Researcher: The target is the spore germination GerAC-like C-terminal domain-containing protein from Priestia endophytica.
Target sequence: MDWENHKKAIALQTIRAKSKLDVKWKHGRPIILINIETEGNINGVNVSVDLRDPQVIQKIESLWEKQIEQEVIKTVKRAKKDKSDIFRFGRTIYEHSPKKWKELKGDWNVKGFTEVDVDVNVNANAFIRRTGLRNQPFLSNPNR
Starting binder, a 64-residue minibinder: SDEEEEKYIKEIKKFARKMEEEEGDSPSAKNVGEVLYLLFPPVPESPKEKEVAKQIGAELYLYI

Modelled complex:
């Protein structure tokens, strides 16, 4: 993660992530809702920042949320280009609205999926790793 | 279940590999793999799902 013009400044390691797919309907058209909750440890910092400052942590979380959102959108765009619903958005629509799914399933991969609107919401929590309490660091030296 | 899950995981890996090949050595290619892990079975409970998580990567880096 970049920080104030320093590239590769902050490394985060995902501890846990979960996602939820949902659907809402606007003017008879589906909108896929992707809600992502993720937690990560800050593993490496190549810039001078105060990780005890809550505003620094909130900034890291915001940047990480934005990066995840951008990568999800990019991945969805690629799957639409390939006409392959690898996210199973069609299954989500069926589970929520089986009758409306009947109208969409016939050409889903080539039309419905490629045209469906997707809204992404990401909530990220970043933690300072609590090392040295029960085991030694599995990486090398705790410099800095 | 079983066969359907394996085929689905294989399809996800194929898609992720295609993205990595086209975007090359960028951190975005690794992040795409993590995105797919976040969106598909969000908790790896089987050894196969854990292997997918390992291949996608558990660590996010922002590189040039």
């Amino acid at each position: 993660m970049d920080w104030e013009n320093h590239k590769k400044a902050i490394a985060l390691q995902t501890i846990r992530a979960k996602s939820k797919l949902d659907v809402k309907w606007k003017h008879g058209r589906p909108i896929i809702l992707i809600n992502i909750e993720t937690e990560g440890n800050i593993n490496g910092v190549n810039v001078s920042v105060d990780l005890r400052d809550p505003q620094v942590i909130q900034k890291i979380e915001s940047l990480w949320e934005k990066q995840i959102e951008q990568e999800v959108i990019k991945t969805v765009k690629r799957a639409k280009k390939d006409k392959s619903d690898i996210f199973r958005f069609g299954r989500t629509i069926y589970e929520h609205s089986p009758k409306k799914w009947k109208e969409l399933k016939g050409d889903w991969n080539v039309k419905g999926f490629t045209e469906v609107d997707v809204d992404v919401n990401v909530n990220a929590n970043a933690f300072i790793r609590r090392t040295g309490l029960r085991n030694q660091p599995f990486l090398s030296n705790p410099n800095r | 279940s079983d066969e359907e899950e394996e085929k689905y995981i294989k399809e996800i890996k194929k898609f992720a590999r295609k993205m990595e090949e086209e975007e090359g050595d960028s951190p975005s290619a690794k992040n795409v793999g993590e995105v797919l892990y976040l969106l598909f079975p969000p908790v790896p409970e089987s050894p196969k799902e854990k292997e997918v998580a390992k291949q996608i990567g558990a660590e996010l880096y922002l590189y040039i």
The structures and binding effects discussed here are plausible, but they are computed predictions, not measurements. Round one puts histidine in place of Val35, in the binder's helix 2, and tryptophan in place of Ala58, in helix 3. What happens?

Modeller: The pair is predicted to be harmless, leaving binding about where it was, so the starting design stays the reference. Neither the old nor the new side chains can be assigned contacts, because the model doesn't settle on one placement of the binder. Histidine is more polar than valine and tryptophan far bulkier than alanine, but the contacts can't show whether either matters.

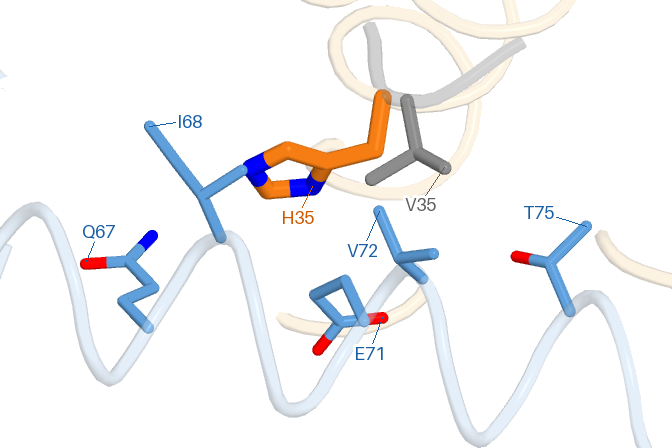
Histidine (orange) in place of the binder's Val35 (gray), with the target's Gln67, Ile68, Glu71, Val72 and Thr75 in blue. Throughout, dashed lines are the polar contacts of just the one model drawn; some don't hold up in repeat predictions, and the text doesn't count them.

Researcher: Round two tries threonine in place of Ser28, in a loop, with tyrosine in place of Ala58. Does the reference change?

Modeller: No, this too is predicted to make no real difference, and neither substitution is kept. Threonine keeps serine's hydroxyl and adds a little bulk, while tyrosine brings a large aromatic ring to position 58. With no dependable placement before or after, the contacts don't explain the result.

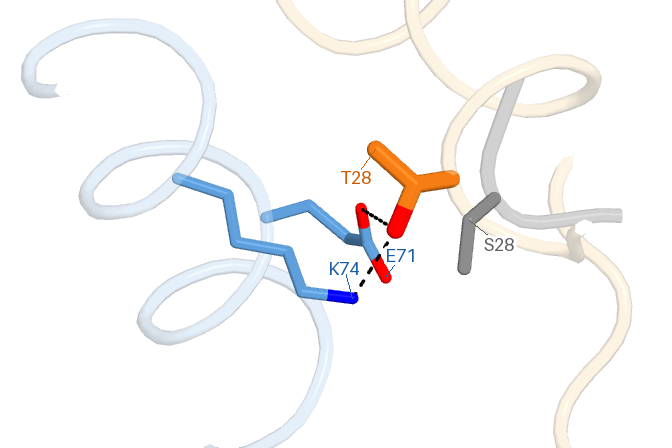
Threonine in place of the binder's Ser28, near the target's Glu71 and Lys74.

Researcher: In round three, lysine stands in place of Glu59 and valine in place of Leu62, both in the loop near the binder's end. What is the effect?

Modeller: The modelled interaction is essentially unchanged, and the reference stands. One substitution reverses a charge and the other trims a hydrophobic side chain. Neither position has a contact that can be read reliably, so the reason stays open.

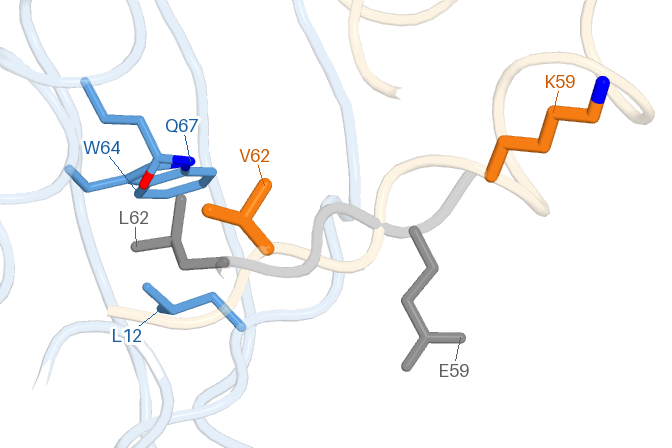
Valine in place of Leu62 and lysine in place of Glu59, with the old binder laid onto the new pose, near the target's Leu12, Trp64 and Gln67.

Researcher: Round four places tyrosine at two loop positions, in place of Glu22 and in place of Glu59. How does it compare?

Modeller: Harmless again, by prediction, and not carried forward. Two acids become aromatic residues, a marked change in charge and shape. Still, the complex has no trustworthy pose with either version, so nothing can be said about which target residues they meet.

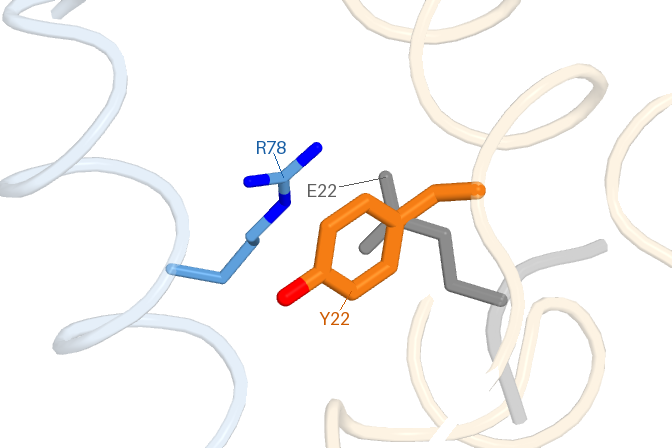
Tyrosine in place of the binder's Glu22, near the target's Arg78.

Researcher: Round five has lysine in place of Phe15, in helix 1, and phenylalanine in place of Leu39, in helix 2. Helpful or harmful?

Modeller: Harmful, according to the predictions: the interaction gets plainly weaker, and the reference is retained. Exchanging an aromatic side chain for a charged one at position 15 may contribute, but the two substitutions came together and no contacts are resolved, so the blame can't be divided.

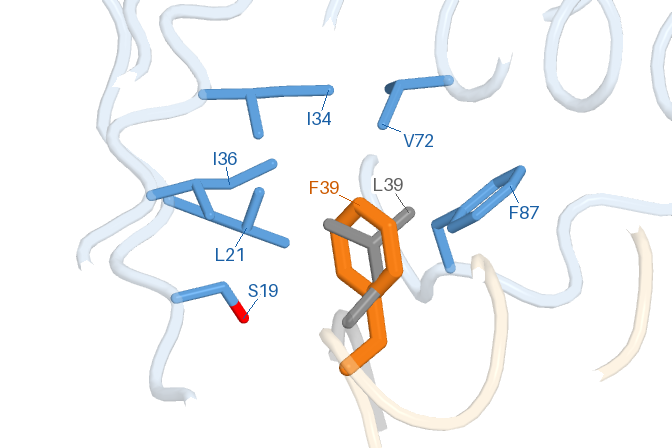
Phenylalanine in place of the binder's Leu39, near the target's Ser19, Leu21, Ile34, Ile36, Val72 and Phe87.

Researcher: Round six puts threonine in place of Asn31, in helix 2, and phenylalanine in place of Tyr61, in the end loop. Where does that leave binding?

Modeller: This pair is predicted to be helpful, a plain gain, and both substitutions enter the reference. The complex also gains a pose clear enough to read. In it, the binder's Thr31 lies against the target's Glu71, while Phe61 has no lasting contact with the target. That makes Thr31 the more visible contributor, but the pair was never separated.

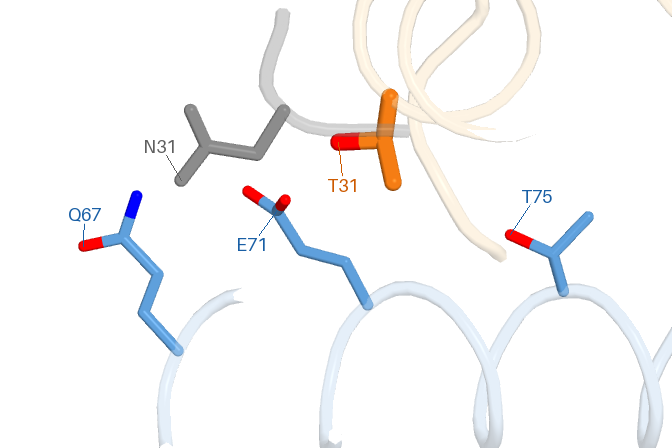
Threonine in place of the binder's Asn31, near the target's Gln67, Glu71 and Thr75.

Researcher: In round seven, lysine goes in place of Glu11, in helix 1, and alanine in place of Leu38, in helix 2. What follows?

Modeller: The modelled interaction gets weaker, so neither is kept. In the reference, the binder's Glu11 hydrogen-bonds to the target's Ser84. Leu38 hydrogen-bonds through its backbone to the target's Ser19 and rests its side chain on Ile36. With the substitutions, no reliable pose remains. Alanine's smaller side chain probably covers less of Ile36, though the lysine may be at fault as well.

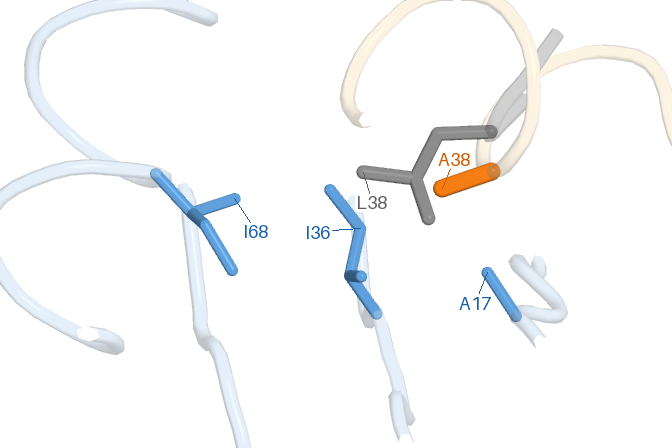
Alanine in place of the binder's Leu38, near the target's Ala17, Ile36 and Ile68.

Researcher: Round eight tests threonine in place of Ser26, in a loop, and glutamine in place of Leu38. And here?

Modeller: Harmful by prediction, to a plain degree; the reference holds. The binder's Ser26 had a hydrogen bond to the target's Arg78, and Leu38 had its backbone bond to Ser19 and its packing against Ile36. None can be confirmed in the variant. A polar glutamine is likely a poorer partner for nonpolar Ile36, but the threonine isn't cleared.

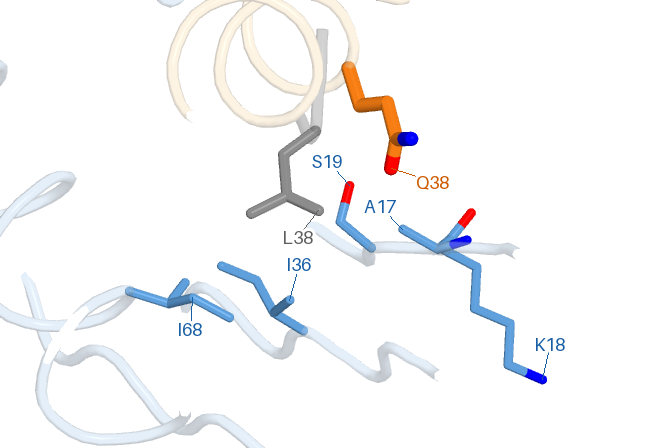
Glutamine in place of the binder's Leu38, with the variant laid onto the earlier pose, near the target's Ala17, Lys18, Ser19, Ile36 and Ile68.

Researcher: Round nine combines arginine in place of Lys18, in helix 1, with glycine in place of Leu38 and phenylalanine in place of Leu39. What do the predictions say?

Modeller: They say weaker, and all three are dropped. The binder's Lys18 forms a salt bridge with the target's Asp82, and arginine keeps that positive charge. Leu38 and Leu39 both reach Ser19 through their backbones and pack on Ile36, with Leu39 also against Phe87. Glycine has no side chain to pack, a plausible part of the loss, but the variant's pose is too uncertain to apportion it.

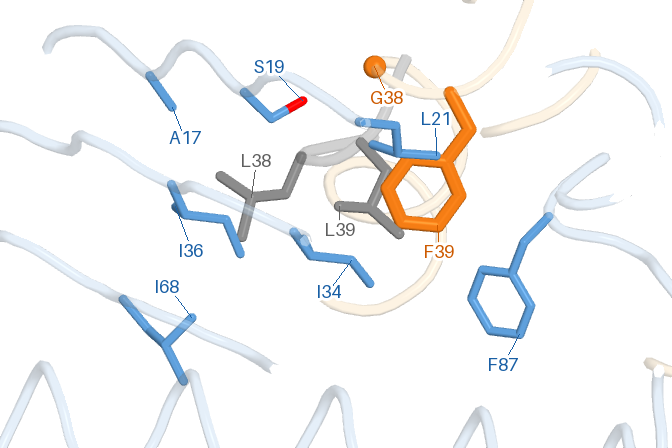
Phenylalanine in place of the binder's Leu39 and glycine in place of Leu38, with the variant laid onto the earlier pose, near the target's Ala17, Ser19, Leu21, Ile34, Ile36, Ile68 and Phe87.

Researcher: Round ten brings asparagine in place of Tyr8 and glutamine in place of Glu11, both in helix 1, plus asparagine in place of Val35. How does this trio fare?

Modeller: Badly: it is predicted to be strongly harmful, and the reference is unchanged. The binder's Tyr8 hydrogen-bonds to the backbone of the target's Ile86 and packs on Ile86 and Arg88. Glu11 bonds to Ser84, and Val35 sits against Glu71, Val72 and Thr75. No confident contact survives. Asparagine lacks tyrosine's broad aromatic ring, which may be one cause among three.

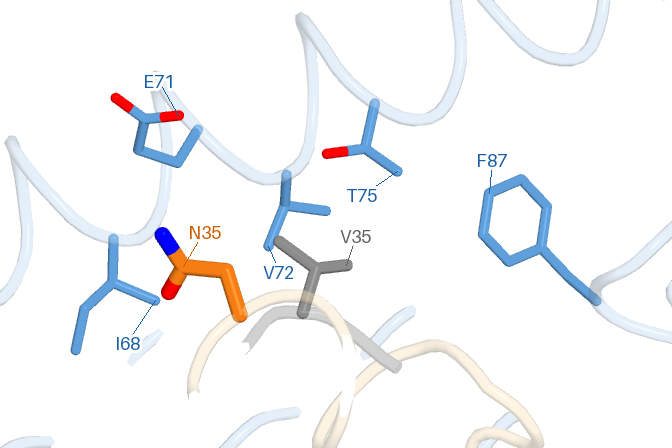
Asparagine in place of the binder's Val35, near the target's Ile68, Glu71, Val72, Thr75 and Phe87.

Researcher: Round eleven has alanine in place of Pro42, in helix 2, and leucine in place of Lys54, in helix 3. What changes?

Modeller: The modelled interaction gets stronger by a plain margin, and both substitutions join the reference. Pro42 had no stable contact; Ala42 makes a backbone hydrogen bond to the target's Ser19 and packs on Ser19, Lys20 and Leu21. Position 54 touches nothing lasting before or after. The binder also shifts, bringing Val35 onto the target's Phe87 but losing a salt bridge from the binder's Glu5 to Arg88. The new contacts suggest a role for Ala42, without isolating it.

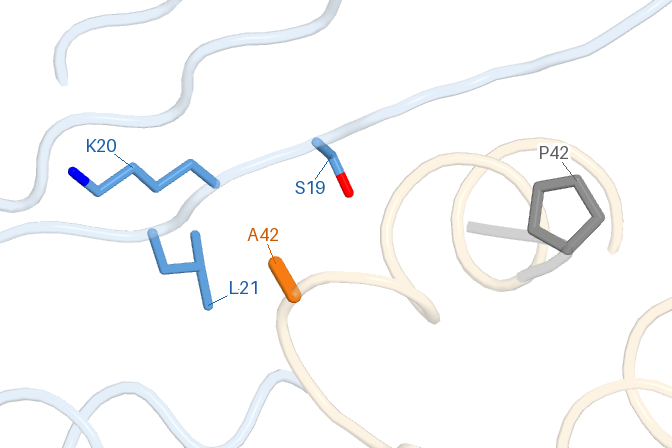
Alanine in place of the binder's Pro42, with the old binder laid onto the new pose, near the target's Ser19, Lys20 and Leu21.

Researcher: In round twelve, isoleucine takes the place of Thr31 and tyrosine that of Phe40, both in helix 2. Better or worse?

Modeller: Much worse, in the predictions, so Thr31 and Phe40 stay. Thr31 packs on the target's Glu71, while Phe40 only grazes Ser19; the variant offers no reliable pose. Isoleucine lacks threonine's polar hydroxyl beside that acid, which might hurt. Polarity can't be the whole rule, though, since the earlier asparagine was polar too.

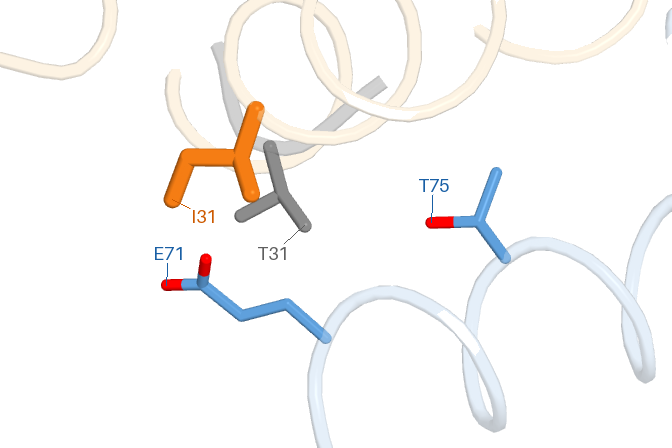
Isoleucine in place of the binder's Thr31, with the variant laid onto the earlier pose, near the target's Glu71 and Thr75.

Researcher: Round thirteen sets leucine in place of Pro41, in helix 2, aspartate in place of Glu45 and leucine in place of Tyr63, both in loops. What is the outcome?

Modeller: The trio is predicted to be strongly helpful, and all three are carried forward. Pro41 made only slight contact with the target's Ala17 and Ser19, whereas Leu41 packs properly on Ala17, as a larger hydrophobic side chain plausibly would. Position 45 is idle in both versions, and Leu63 gives up Tyr63's packing on the target's Lys8. Elsewhere, the binder's Glu5 regains its salt bridge with Arg88 and Pro27 meets Thr75. Against that, Val35 leaves Phe87, Leu39 leaves Ile36, and Lys18 comes near the like-charged Arg78. The gain belongs to the set.

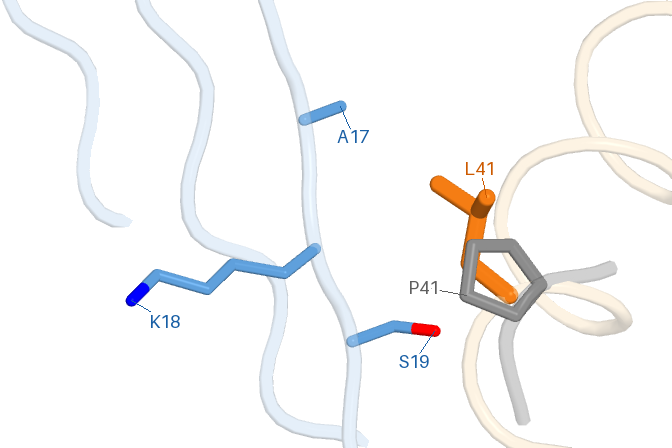
Leucine in place of the binder's Pro41, near the target's Ala17, Lys18 and Ser19.

Researcher: Round fourteen uses serine in place of Lys30, in helix 2, alanine in place of Pro44 and proline in place of Leu60, both in loops. Does it help?

Modeller: It is predicted to be harmful, a plain loss, and the reference stays put. None of the three original residues holds a lasting contact; Ala44 gains only a faint touch on the target's Arg88 and Arg91. But the pose moves. The binder's Glu5 loses its salt bridge with Arg88, Glu11 its bond to Ser84, and Glu23 comes close to the target's Glu71, where like charges should repel. Phe15 trades Asp82 for Thr75 and Phe87.

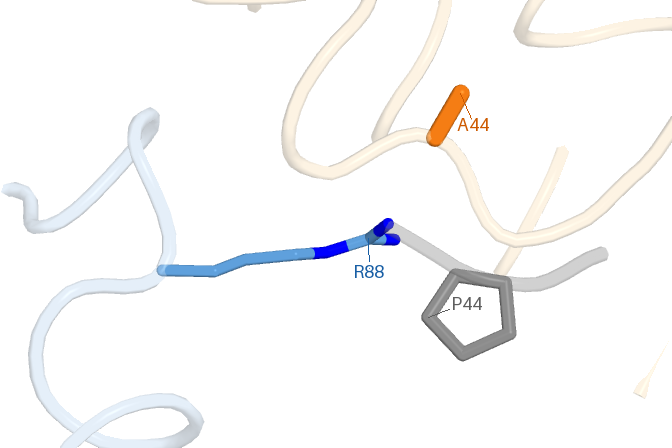
Alanine in place of the binder's Pro44, with the old binder laid onto the new pose, near the target's Arg88.

Researcher: Round fifteen places phenylalanine in place of Glu34, asparagine in place of Leu38 and methionine in place of Leu41, all in helix 2. What is the verdict?

Modeller: Binding is predicted to weaken greatly, and nothing is kept. The binder's Glu34 sits near the target's like-charged Glu71, so removing its charge might have been expected to help. Yet Leu38, with its links to Ser19 and Ile36, and Leu41, on Ala17, change as well, and the pose is no longer dependable. Polar asparagine facing Ile36 is a likely contributor, not a proven one.

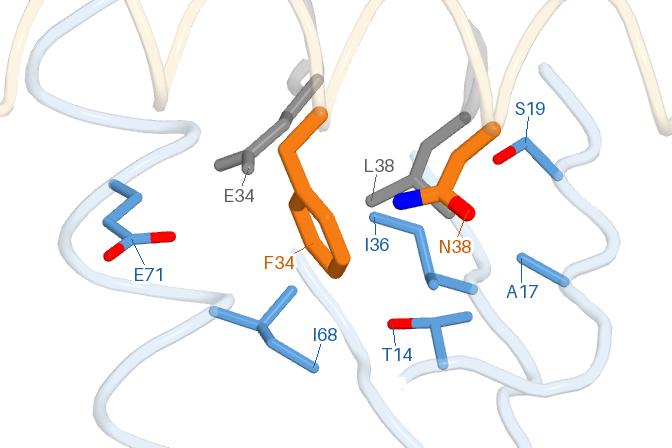
Asparagine in place of the binder's Leu38 and phenylalanine in place of Glu34, near the target's Thr14, Ala17, Ser19, Ile36, Ile68 and Glu71.

Researcher: Round sixteen puts valine in place of Ile12, in helix 1, and asparagine in place of Ile64, at the binder's end. Any effect?

Modeller: Practically none is predicted, so the reference keeps both isoleucines. Val12 packs on the target's Ile86, which Ile12 only brushes, and position 64 is free of steady contacts either way. Phe40 also gains packing on Phe87 and Arg88, and the binder's Glu49 a salt bridge with Arg91. Why these extra contacts bring no predicted benefit isn't clear from the model.

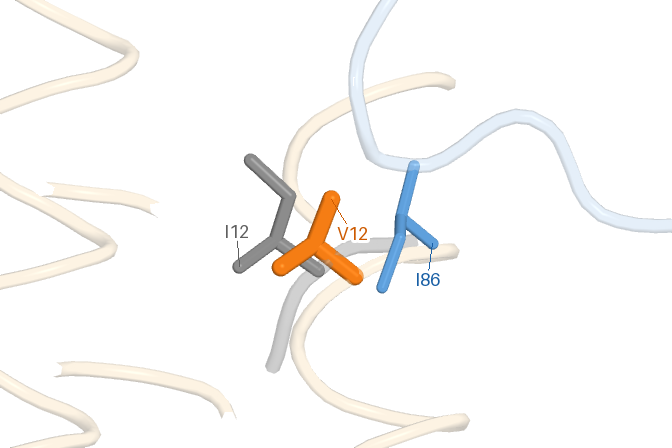
Valine in place of the binder's Ile12, near the target's Ile86.

Researcher: Which design is best overall, then?

Modeller: The reference set in round thirteen, predicted to bind far better than the start. It carries Thr31, Leu41, Ala42, Asp45, Leu54, Phe61 and Leu63.
Final binder sequence: SDEEEEKYIKEIKKFARKMEEEEGDSPSAKTVGEVLYLLFLAVPDSPKEKEVALQIGAELFLLI

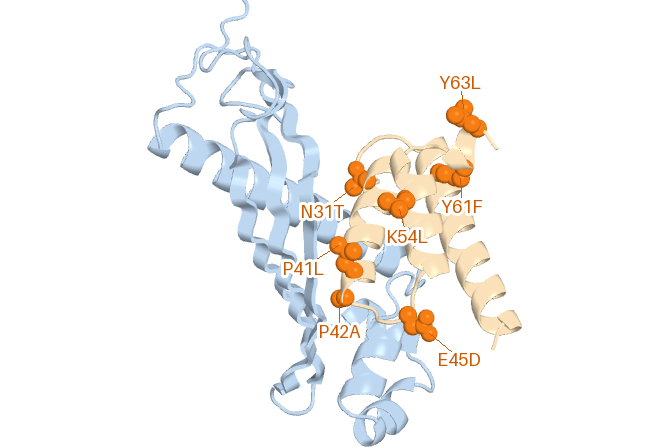
The whole final complex, with the target in pale blue, the binder in pale orange and the side chains that differ from the start as orange spheres.

Researcher: What does this target want from a binder?

Modeller: The predictions favor two helices with different jobs. Helix 1 supplies charge and aromatic rings: Glu5 for the target's Arg88, Tyr8 for Ile86 and Arg88, Glu11 for Ser84, Phe15 for the stretch from Arg78 to Ile86, and Lys18 for Asp82. Lysine or glutamine at 11, asparagine at 8 and lysine at 15 appear only in losing sets. In the loops, Glu22 and Ser26 both engage Arg78.

Helix 2 is mostly hydrophobic. Val35, Leu36, Leu38, Leu39 and Leu41 cover nonpolar target residues such as Val72, Phe87, Ile36, Ile34 and Ala17. Leu38 is the most consistent lesson: alanine, glutamine, glycine and asparagine all sit in weakened designs, though always with partners. Phenylalanine at 39 has the same record in two sets. Small Ala42 suits the spot by Ser19, and Thr31 is favored over isoleucine or asparagine beside Glu71, again only in combinations.

What to avoid is polar or undersized residues at 38, and substitutions that cost Glu5 or Glu11 their partners. Extra acids near Glu71 look unwise on charge grounds, but replacing Glu34 has not been tested alone.